# An antibody Fv against a Thermoplasmata winged helix-turn-helix regulator

The starting design is an antibody Fv that sits across helices and neighbouring strands of its target, a winged helix-turn-helix transcriptional regulator from Thermoplasmata.

Target: MKEDNFVEKLQEEIEVMERHLKMLTIIRKEGPIGIIKLSEITGFPAHKVRYSLRILESSGLIRPSVNGAVVTEKTEEFINQFRNILNKLVERLQNLEKSLLPR

Starting design: VH: QVQLVQSGAEVKKPGASVKVSCKGSGYNFLESAIHWVRQAPGQRLEWIGEIEILDGYIKYNQKFKGRVTLTVDISASTAYMELSSLRSEDTAVYYCARDPFFITGEIWGQGTLVTVSS VL: DVVMTQSPLSLPVTPGEPASISCRSSQSLRVINGNSRLNWYLQKPGQSPQLLIYGVSNRYSGVPDRFSGSGSGTDFTLKISRVEAEDVGVYYCMQDFQSPYTFGQGTKVEIK

Computed backbone of the complex, before any changes:
Amino acid sequence: MKEDNFVEKLQEEIEVMERHLKMLTIIRKEGPIGIIKLSEITGFPAHKVRYSLRILESSGLIRPSVNGAVVTEKTEEFINQFRNILNKLVERLQNLEKSLLPR
Amino acid sequence: QVQLVQSGAEVKKPGASVKVSCKGSGYNFLESAIHWVRQAPGQRLEWIGEIEILDGYIKYNQKFKGRVTLTVDISASTAYMELSSLRSEDTAVYYCARDPFFITGEIWGQGTLVTVSS
Amino acid sequence: DVVMTQSPLSLPVTPGEPASISCRSSQSLRVINGNSRLNWYLQKPGQSPQLLIYGVSNRYSGVPDRFSGSGSGTDFTLKISRVEAEDVGVYYCMQDFQSPYTFGQGTKVEIK
């Protein structure tokens, strides 16, 4: 169906966001960690892993080290802020489904 | 200790091909991507493309797609850039540059001068 | 393609004085929820480029703290708080946000 263009874009952005968060949580738990190990744990190809690391570094959430990527002091603050935003978005999406979409 | 050592200068005629090598040492070659960049005389640096060593994924500048081939020999820790159908405007210094995690051009090779003249 | 525009293109300096180089992109380099993807390199005479700053403001290992980067969106700046003789060469900004990755024209810094 051609009318799902904006839905496809939203799904793609959610998928990219999920990959970034998956990387961040693994680095937080297992860091220092490199590209090879991240690719093995996540199943993503190395080039997608590298792209996610570039985004996370640009966000100030990770930095390089001799033994791989590590999280920064900003990561805990980010996780808490993001958790709060995500909880509110989930509530909004649930309300949207109940009020705007037929069963 | 981390080094990228490139092959020597080349002189080519128009229509020929050139293949520049870039040998990495002092690090785990599989952890990195390799970028290729050139600099024509008096011109800015120009990105040619990159290759992800571990999975072989290649991204080209579309300006060069169809003329440039990026390859790697993992056992020799060496990346290659081949440029075909050479023209005089392809005269430039060609660099390889390492991306170890998320830092494009962290370390650069010494450069390879390619001269295209009739 | 994202066009990167540097100014000035030539910057004669007196050692000990500050220097500032501007870099502007034709499109915003801002990641949706984060910083821009903008790097700075120095090419000293007769040498290959060397990384100074990655991700707008992060000094690479071994780069003196007299170098600093700032900016967001489309406007970026490299500052040298006190220029030294070894800082001569051509400075390039580069965006690695959107393929093809592109460089500025370069700013030649030289002792006057």
């Amino acid at each position: 169906m051609k009318e799902d263009n904006f839905v496809e874009k939203l799904q793609e952005e959610i998928e990219v966001m999920e990959r970034h968060l998956k990387m961040l949580t693994i680095i937080r738990k297992e860091g220092p960690i490199g590209i090879i190990k991240l690719s093995e744990i996540t199943g993503f190809p190395a080039h997608k892993v590298r792209y996610s690391l570039r985004i996370l570094e640009s966000s100030g959430l990770i930095r390089p080290s001799v033994n791989g990527a590590v999280v920064t002091e900003k990561t805990e603050e980010f996780i808490n802020q993001f958790r709060n935003i995500l909880n509110k978005l989930v509530e909004r999406l649930q309300n949207l489904e109940k009020s705007l979409l037929p069963r | 200790q981390v080094q990228l050592v490139q092959s020597g200068a080349e002189v080519k005629k128009p229509g020929a091909s050139v293949k520049v090598s870039c040998k990495g040492s002092g690090y785990n070659f599989l952890e990195s991507a390799i970028h290729w960049v050139r600099q024509a005389p008096g011109q800015r640096l120009e990105w040619i493309g990159e290759i992800e060593i571990l999975d072989g994924y290649i991204k080209y500048n579309q300006k060069f797609k169809g003329r440039v081939t990026l390859t790697v020999d993992i056992s020799a820790s060496t990346a290659y850039m081949e440029l075909s159908s050479l023209r005089s405007e392809d005269t430039a210094v060609y660099y390889c540059a390492r991306d170890p995690f998320f830092i494009t051009g962290e370390i650069w090779g010494q450069g390879t001068l390619v001269t295209v003249s009739s | 393609d994202v066009v990167m525009t540097q100014s000035p293109l030539s910057l004669p300096v007196t050692p000990g004085e500050p220097a500032s180089i501007s870099c502007r992109s034709s499109q915003s380099l801002r990641v949706i929820n984060g910083n821009s993807r903008l790097n700075w390199y120095l090419q000293k005479p007769g040498q290959s480029p060397q990384l100074l700053i990655y991700g707008v403001s992060n000094r690479y290992s071994g780069v003196p703290d007299r170098f600093s980067g700032s900016g967001s969106g489309t406007d970026f700046t490299l500052k040298i708080s006190r220029v030294e003789a070894e800082d001569v060469g051509v400075y390039y900004c580069m965006q690695d946000f959107q393929s093809p990755y592109t460089f500025g024209q370069g700013t030649k810094v030289e002792i006057k």

All structures and binding effects here are computed predictions, not measurements. Numbering is sequential along each chain. Binder residues carry VH or VL, and all others are the target's.

VH E52 and VH D99 form salt bridges with R50, while VH A33 rests against it. VH E31 hydrogen-bonds to the backbone of I35 and I36, and VH D55 to that of A46 and H47. VH F101 and VH F102 reach the strand around P64. VL D96 pairs with R54, and VL R37 with E57. Each variant is made from the parent sequence, meaning the best design so far.

Variant 1. With VL D96Y, predicted engagement of the target is essentially unchanged. The aspartate's salt bridge and backbone hydrogen bond to R54 disappear, and the tyrosine only grazes E57. This charge pair appears dispensable, but the change brings no gain and is not kept.

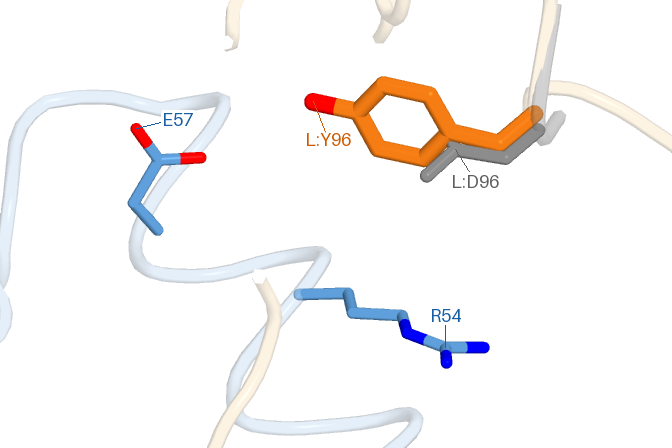
VL D96Y beside R54 and E57, with the old side chain gray, the new one orange and target residues blue. These views use one predicted model apiece and draw its polar contacts as dashes; the discussion ignores those that don't recur across predictions.

Variant 2. Modeling suggests that, upon VH E52W, the binder loses much of its affinity. The glutamate lies against A46 and H47 and pairs with R50, whereas the variant cannot be placed reliably. A bulky, neutral indole probably neither fits there nor satisfies the arginine.

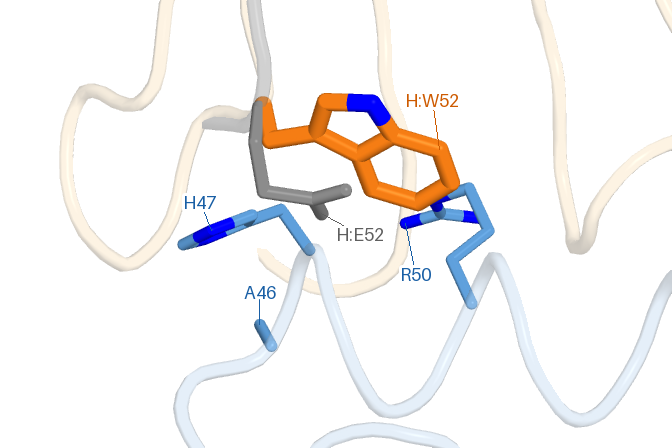
VH E52W laid onto the parent's pose, with A46, H47 and R50.

Variant 3. VH E52D likely makes the binder neither tighter nor looser than the parent sequence. The shorter acid gives up A46 but keeps H47 and the R50 salt bridge, which seems sufficient in this background. The glutamate stays.

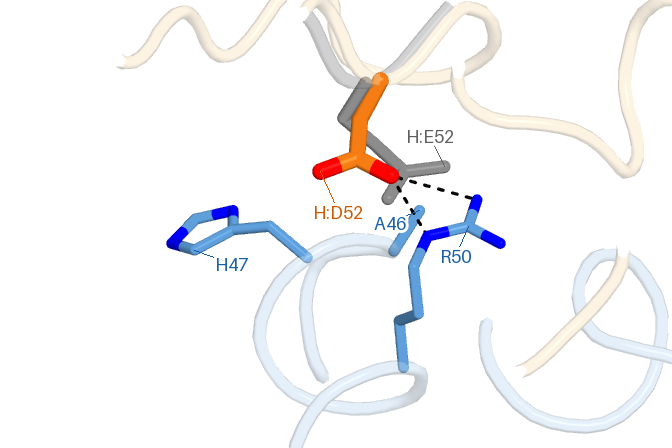
VH E52D with A46, H47 and R50.

Variant 4. Once VH D99G is made, the binder is expected to grip about as tightly as the parent sequence. Glycine keeps the backbone hydrogen bond to R50 but loses the salt bridge, and VH A33 slips off R50. The acidic side chain seems to add little overall, though it is retained.

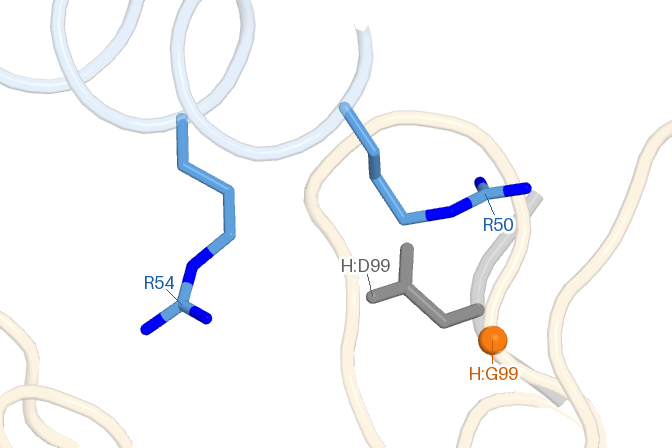
VH D99G with R50 and R54.

Variant 5. Predicted engagement by the VH A33D variant wanes sharply. The alanine sits directly against R50, and with aspartate no dependable binding arrangement emerges. An acid beside an arginine looks attractive, but this spot may lack room for it, and other acids already surround R50.

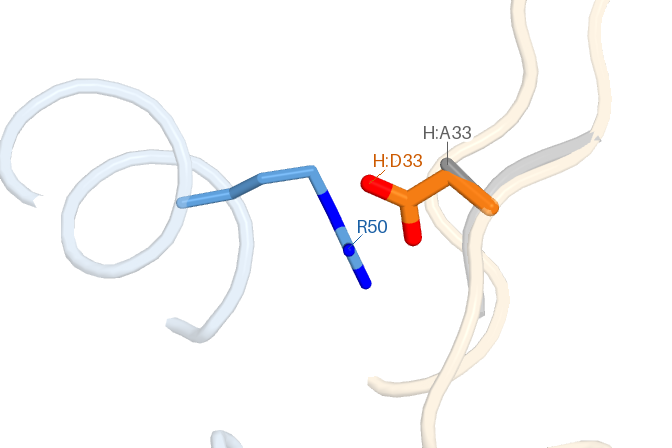
VH A33D laid onto the parent's pose, with R50.

Variant 6. Modeling suggests a large gain in affinity upon VH P100F, and this variant becomes the parent sequence. Both residues merely brush R50, so direct contact does not explain the gain. Elsewhere, VH L30 now meets I36, and VH E31 settles against G34 and I35. Removing proline's backbone constraint may let the loops seat better.

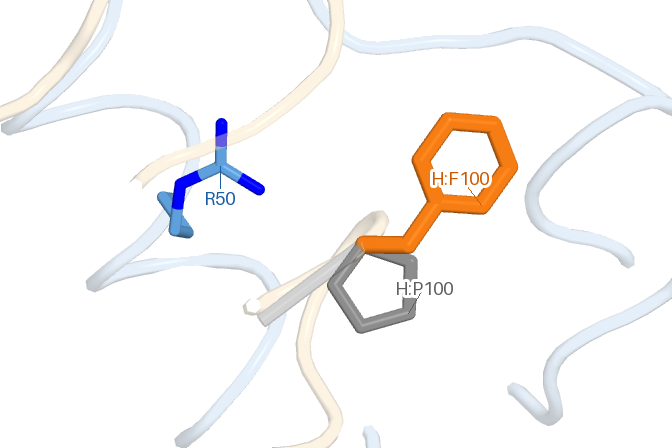
VH P100F with R50.

Variant 7. VH L30A likely leaves the binder no tighter or looser, and is not carried forward. Alanine hardly reaches I36, where the leucine rests, while the VH F100 backbone gains a hydrogen bond to R50. The leucine's contact therefore seems unnecessary for the preceding gain.

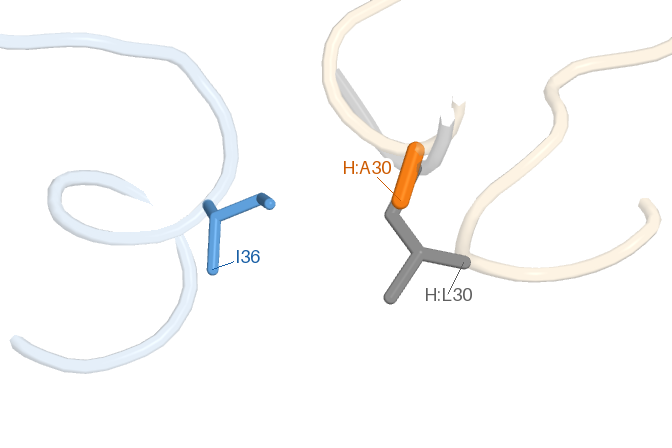
VH L30A with I36.

Variant 8. Once VH E52D is made in the parent sequence carrying VH F100, the predicted grip loosens. Aspartate keeps the contacts with A46, H47 and R50, and VL Y54 and VL N58 even pick up E57, so the contacts do not explain the loss. A change that is neutral in one background can be costly in another.

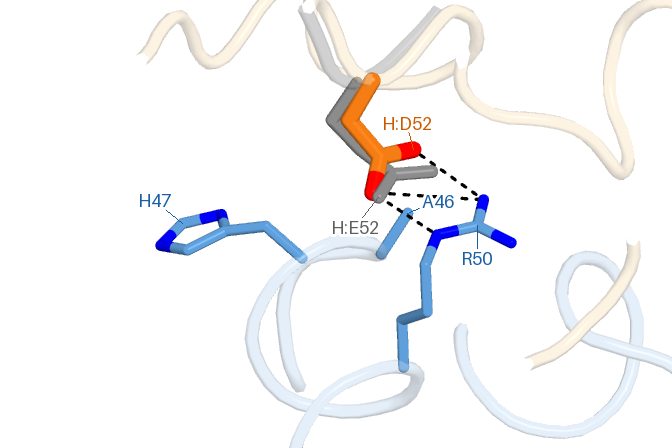
VH E52D alongside A46, H47 and R50.

Variant 9. Computed engagement by the VH F100D variant holds about level, and phenylalanine stays. Aspartate likewise only skims R50, although the salt bridges from VH D99 to R50 and VL D96 to R54 drop out. That such different side chains perform alike suggests that the earlier gain comes from removing proline.

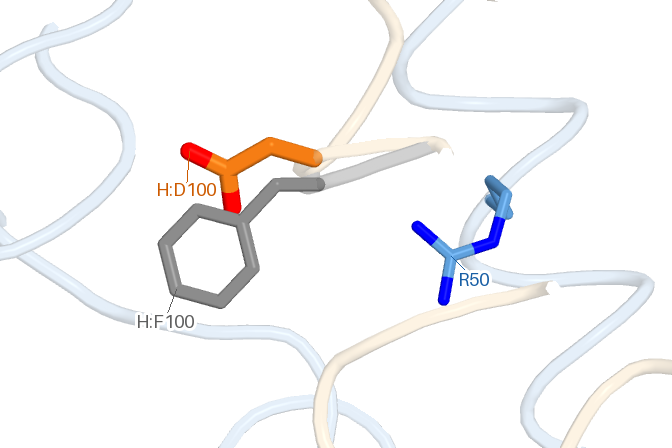
VH F100D with R50.

Variant 10. Modeling suggests that, upon VH F101L, the binder gains affinity, and the change joins the parent sequence. The phenylalanine lies against G34 and G68, while leucine touches P64 and G68 and keeps the backbone hydrogen bond to R50. The VH F100 backbone also bonds to R50. A smaller, branched hydrophobe may fit the strand surface better.

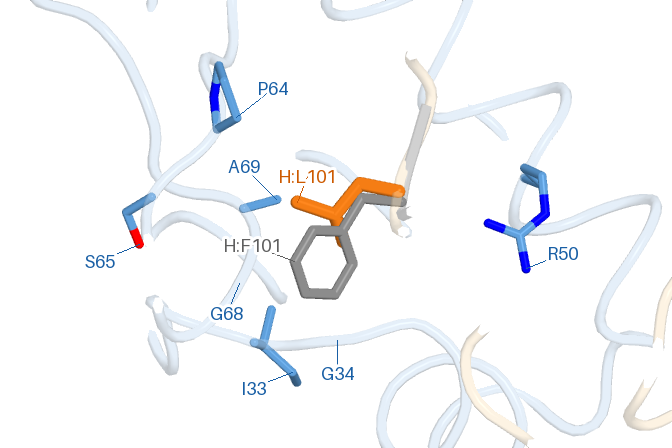
VH F101L with target residues including G34, R50, P64 and G68.

Variant 11. VH E52P likely makes a far looser binder than the parent sequence. No trustworthy model of the complex results. Proline cannot reproduce the glutamate's salt bridge to R50 and may distort the backbone facing A46 and H47. As with tryptophan, the missing charge is a plausible cause.

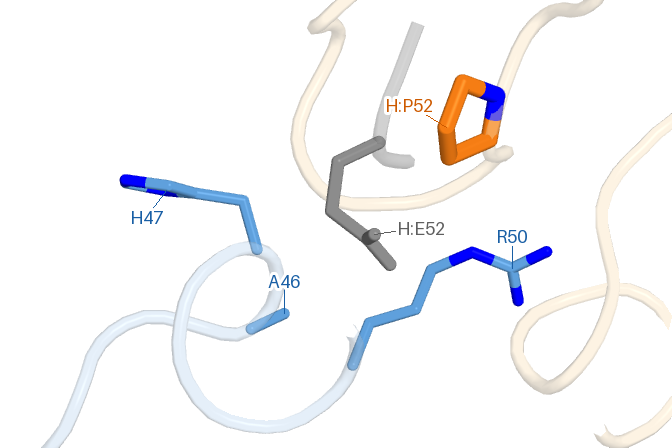
VH E52P with A46, H47 and R50.

Variant 12. Once VL D96Y is made in the current parent sequence, the predicted grip is again about the same. The position loses its bonds to R54, and tyrosine finds no lasting partner. VH D99 and VH F100 lose their bonds to R50, perhaps offset by VH L101 reaching L53 and A69. The aspartate stays.

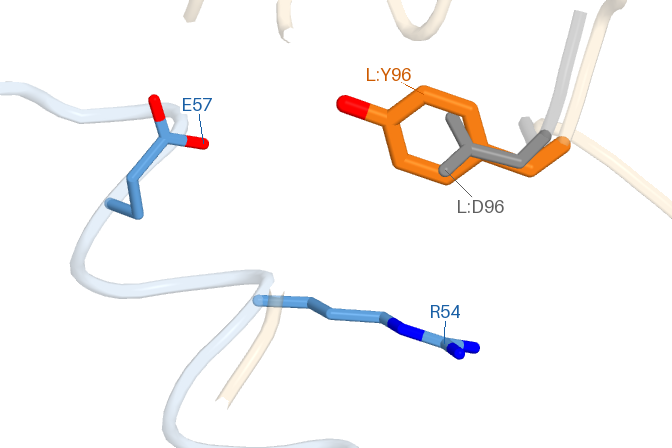
VL D96Y with R54 and E57.

Variant 13. Modelled engagement by the VH I58K variant persists essentially unchanged. Neither side chain holds a contact with the target, so the added charge probably faces solvent. VL Y54 and VL N58 gain contacts with E57 to no evident benefit, and the change is dropped.

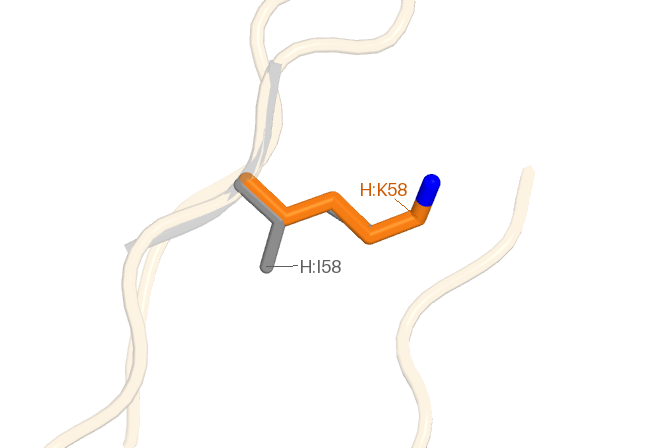
VH I58K, with no target residue near enough to draw.

Variant 14. Modeling suggests a large loss of affinity upon VH D55S. The aspartate nestles against P45, A46 and H47, hydrogen-bonding to the backbone of the latter pair and to the H47 side chain. With serine, the binder's placement becomes uncertain. The carboxylate probably caps the start of this helix, a role a short, neutral hydroxyl would fill poorly here.

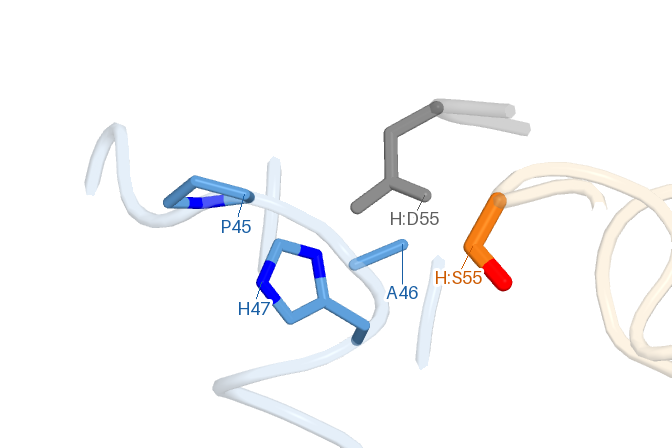
VH D55S with P45, A46 and H47.

Variant 15. VH A33Y likely makes the binder much looser. Tyrosine still contacts R50, but VH L30 leaves I36, and VH E31 loses G34 and its hydrogen bond to I35. New contacts from VH L101 to I35 and VH I103 to P64 do not compensate. Together with the aspartate result, this suggests a space suited to a very small residue.

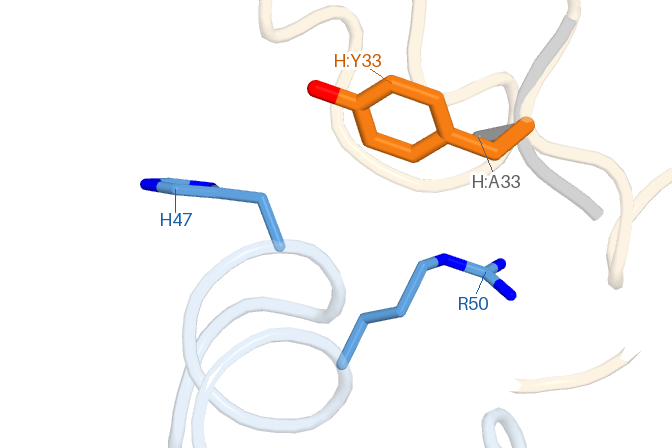
VH A33Y with H47 and R50.

Variant 16. With the framework change VL Y54R, the binder is expected to hold about as tightly as the parent sequence. Arginine keeps the tyrosine's contact with P64 and adds a salt bridge to E57, while VH F100 loses its bond to R50. The new pair may add little because VL R37 already serves E57. Tyrosine is retained.

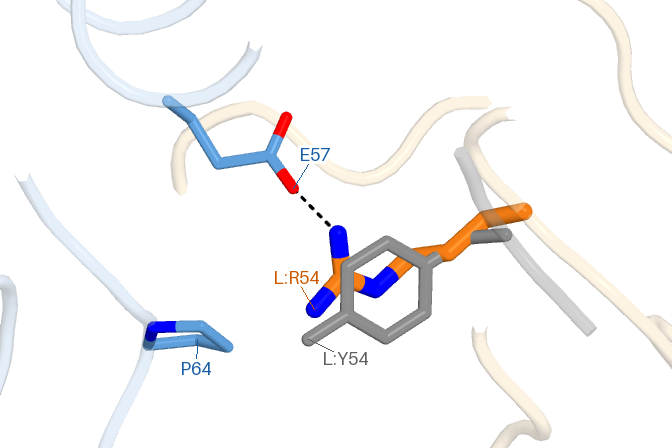
VL Y54R with E57 and P64.

Variant 17. Predicted engagement by the VL R30K variant stays much the same, and the change is not kept. The charge is conserved, and neither residue contacts the target consistently. VH D99 and VH F100 lose their bonds to R50 as CDR-H3 gains packing on R50, P64 and A69, apparently an even trade.

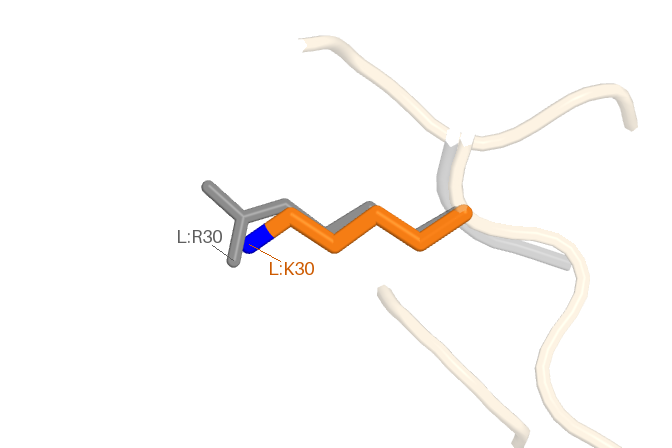
VL R30K, with no target residue within drawing range.

Variant 18. Modeling suggests that, upon VH Y57F, the binder retains its affinity. Either ring lies against H47, so the hydroxyl appears unnecessary. Small contact shifts elsewhere bring no net gain, and the parent sequence stands.

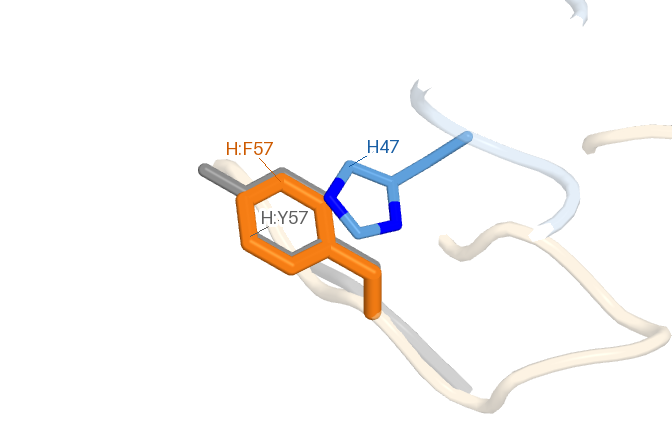
VH Y57F with H47.

The best design overall is variant 10, VH P100F/F101L, which is predicted to bind far better than the start and has a confidently modelled interface.

Final design: VH: QVQLVQSGAEVKKPGASVKVSCKGSGYNFLESAIHWVRQAPGQRLEWIGEIEILDGYIKYNQKFKGRVTLTVDISASTAYMELSSLRSEDTAVYYCARDFLFITGEIWGQGTLVTVSS VL: DVVMTQSPLSLPVTPGEPASISCRSSQSLRVINGNSRLNWYLQKPGQSPQLLIYGVSNRYSGVPDRFSGSGSGTDFTLKISRVEAEDVGVYYCMQDFQSPYTFGQGTKVEIK

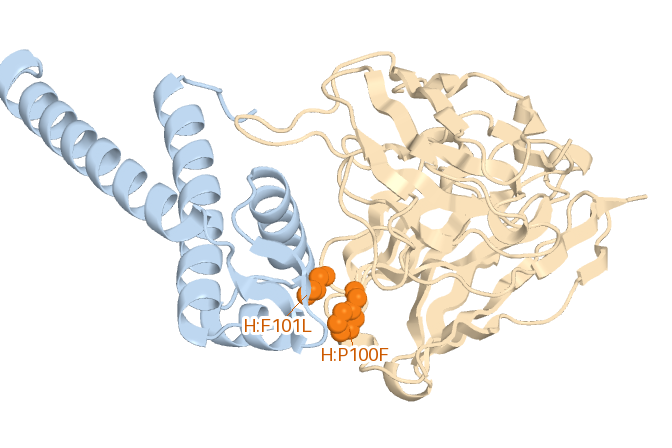
The final complex, with the target pale blue, the binder pale orange and the side chains of VH P100F/F101L as orange spheres.

The predictions favor a binder built around R50 and the start of its helix. That means an acid at VH 52, preferably glutamate, an aspartate at VH 55 for the backbone of A46 and H47, and a small alanine at VH 33. In CDR-H3 they favor phenylalanine or aspartate over proline at VH 100, and leucine over phenylalanine at VH 101. VH E31, VH F102 and VL R37 also make broad contact, though no variant tests them.

The changes to avoid, by these predictions, are added bulk or acidity at VH 33, loss of the acid at VH 52 or VH 55, and proline at VH 100. The salt bridges from VH D99 and VL D96 each appear expendable, and an extra one to E57 brings no predicted gain, so the placement of a charge seems to matter more than adding charge pairs.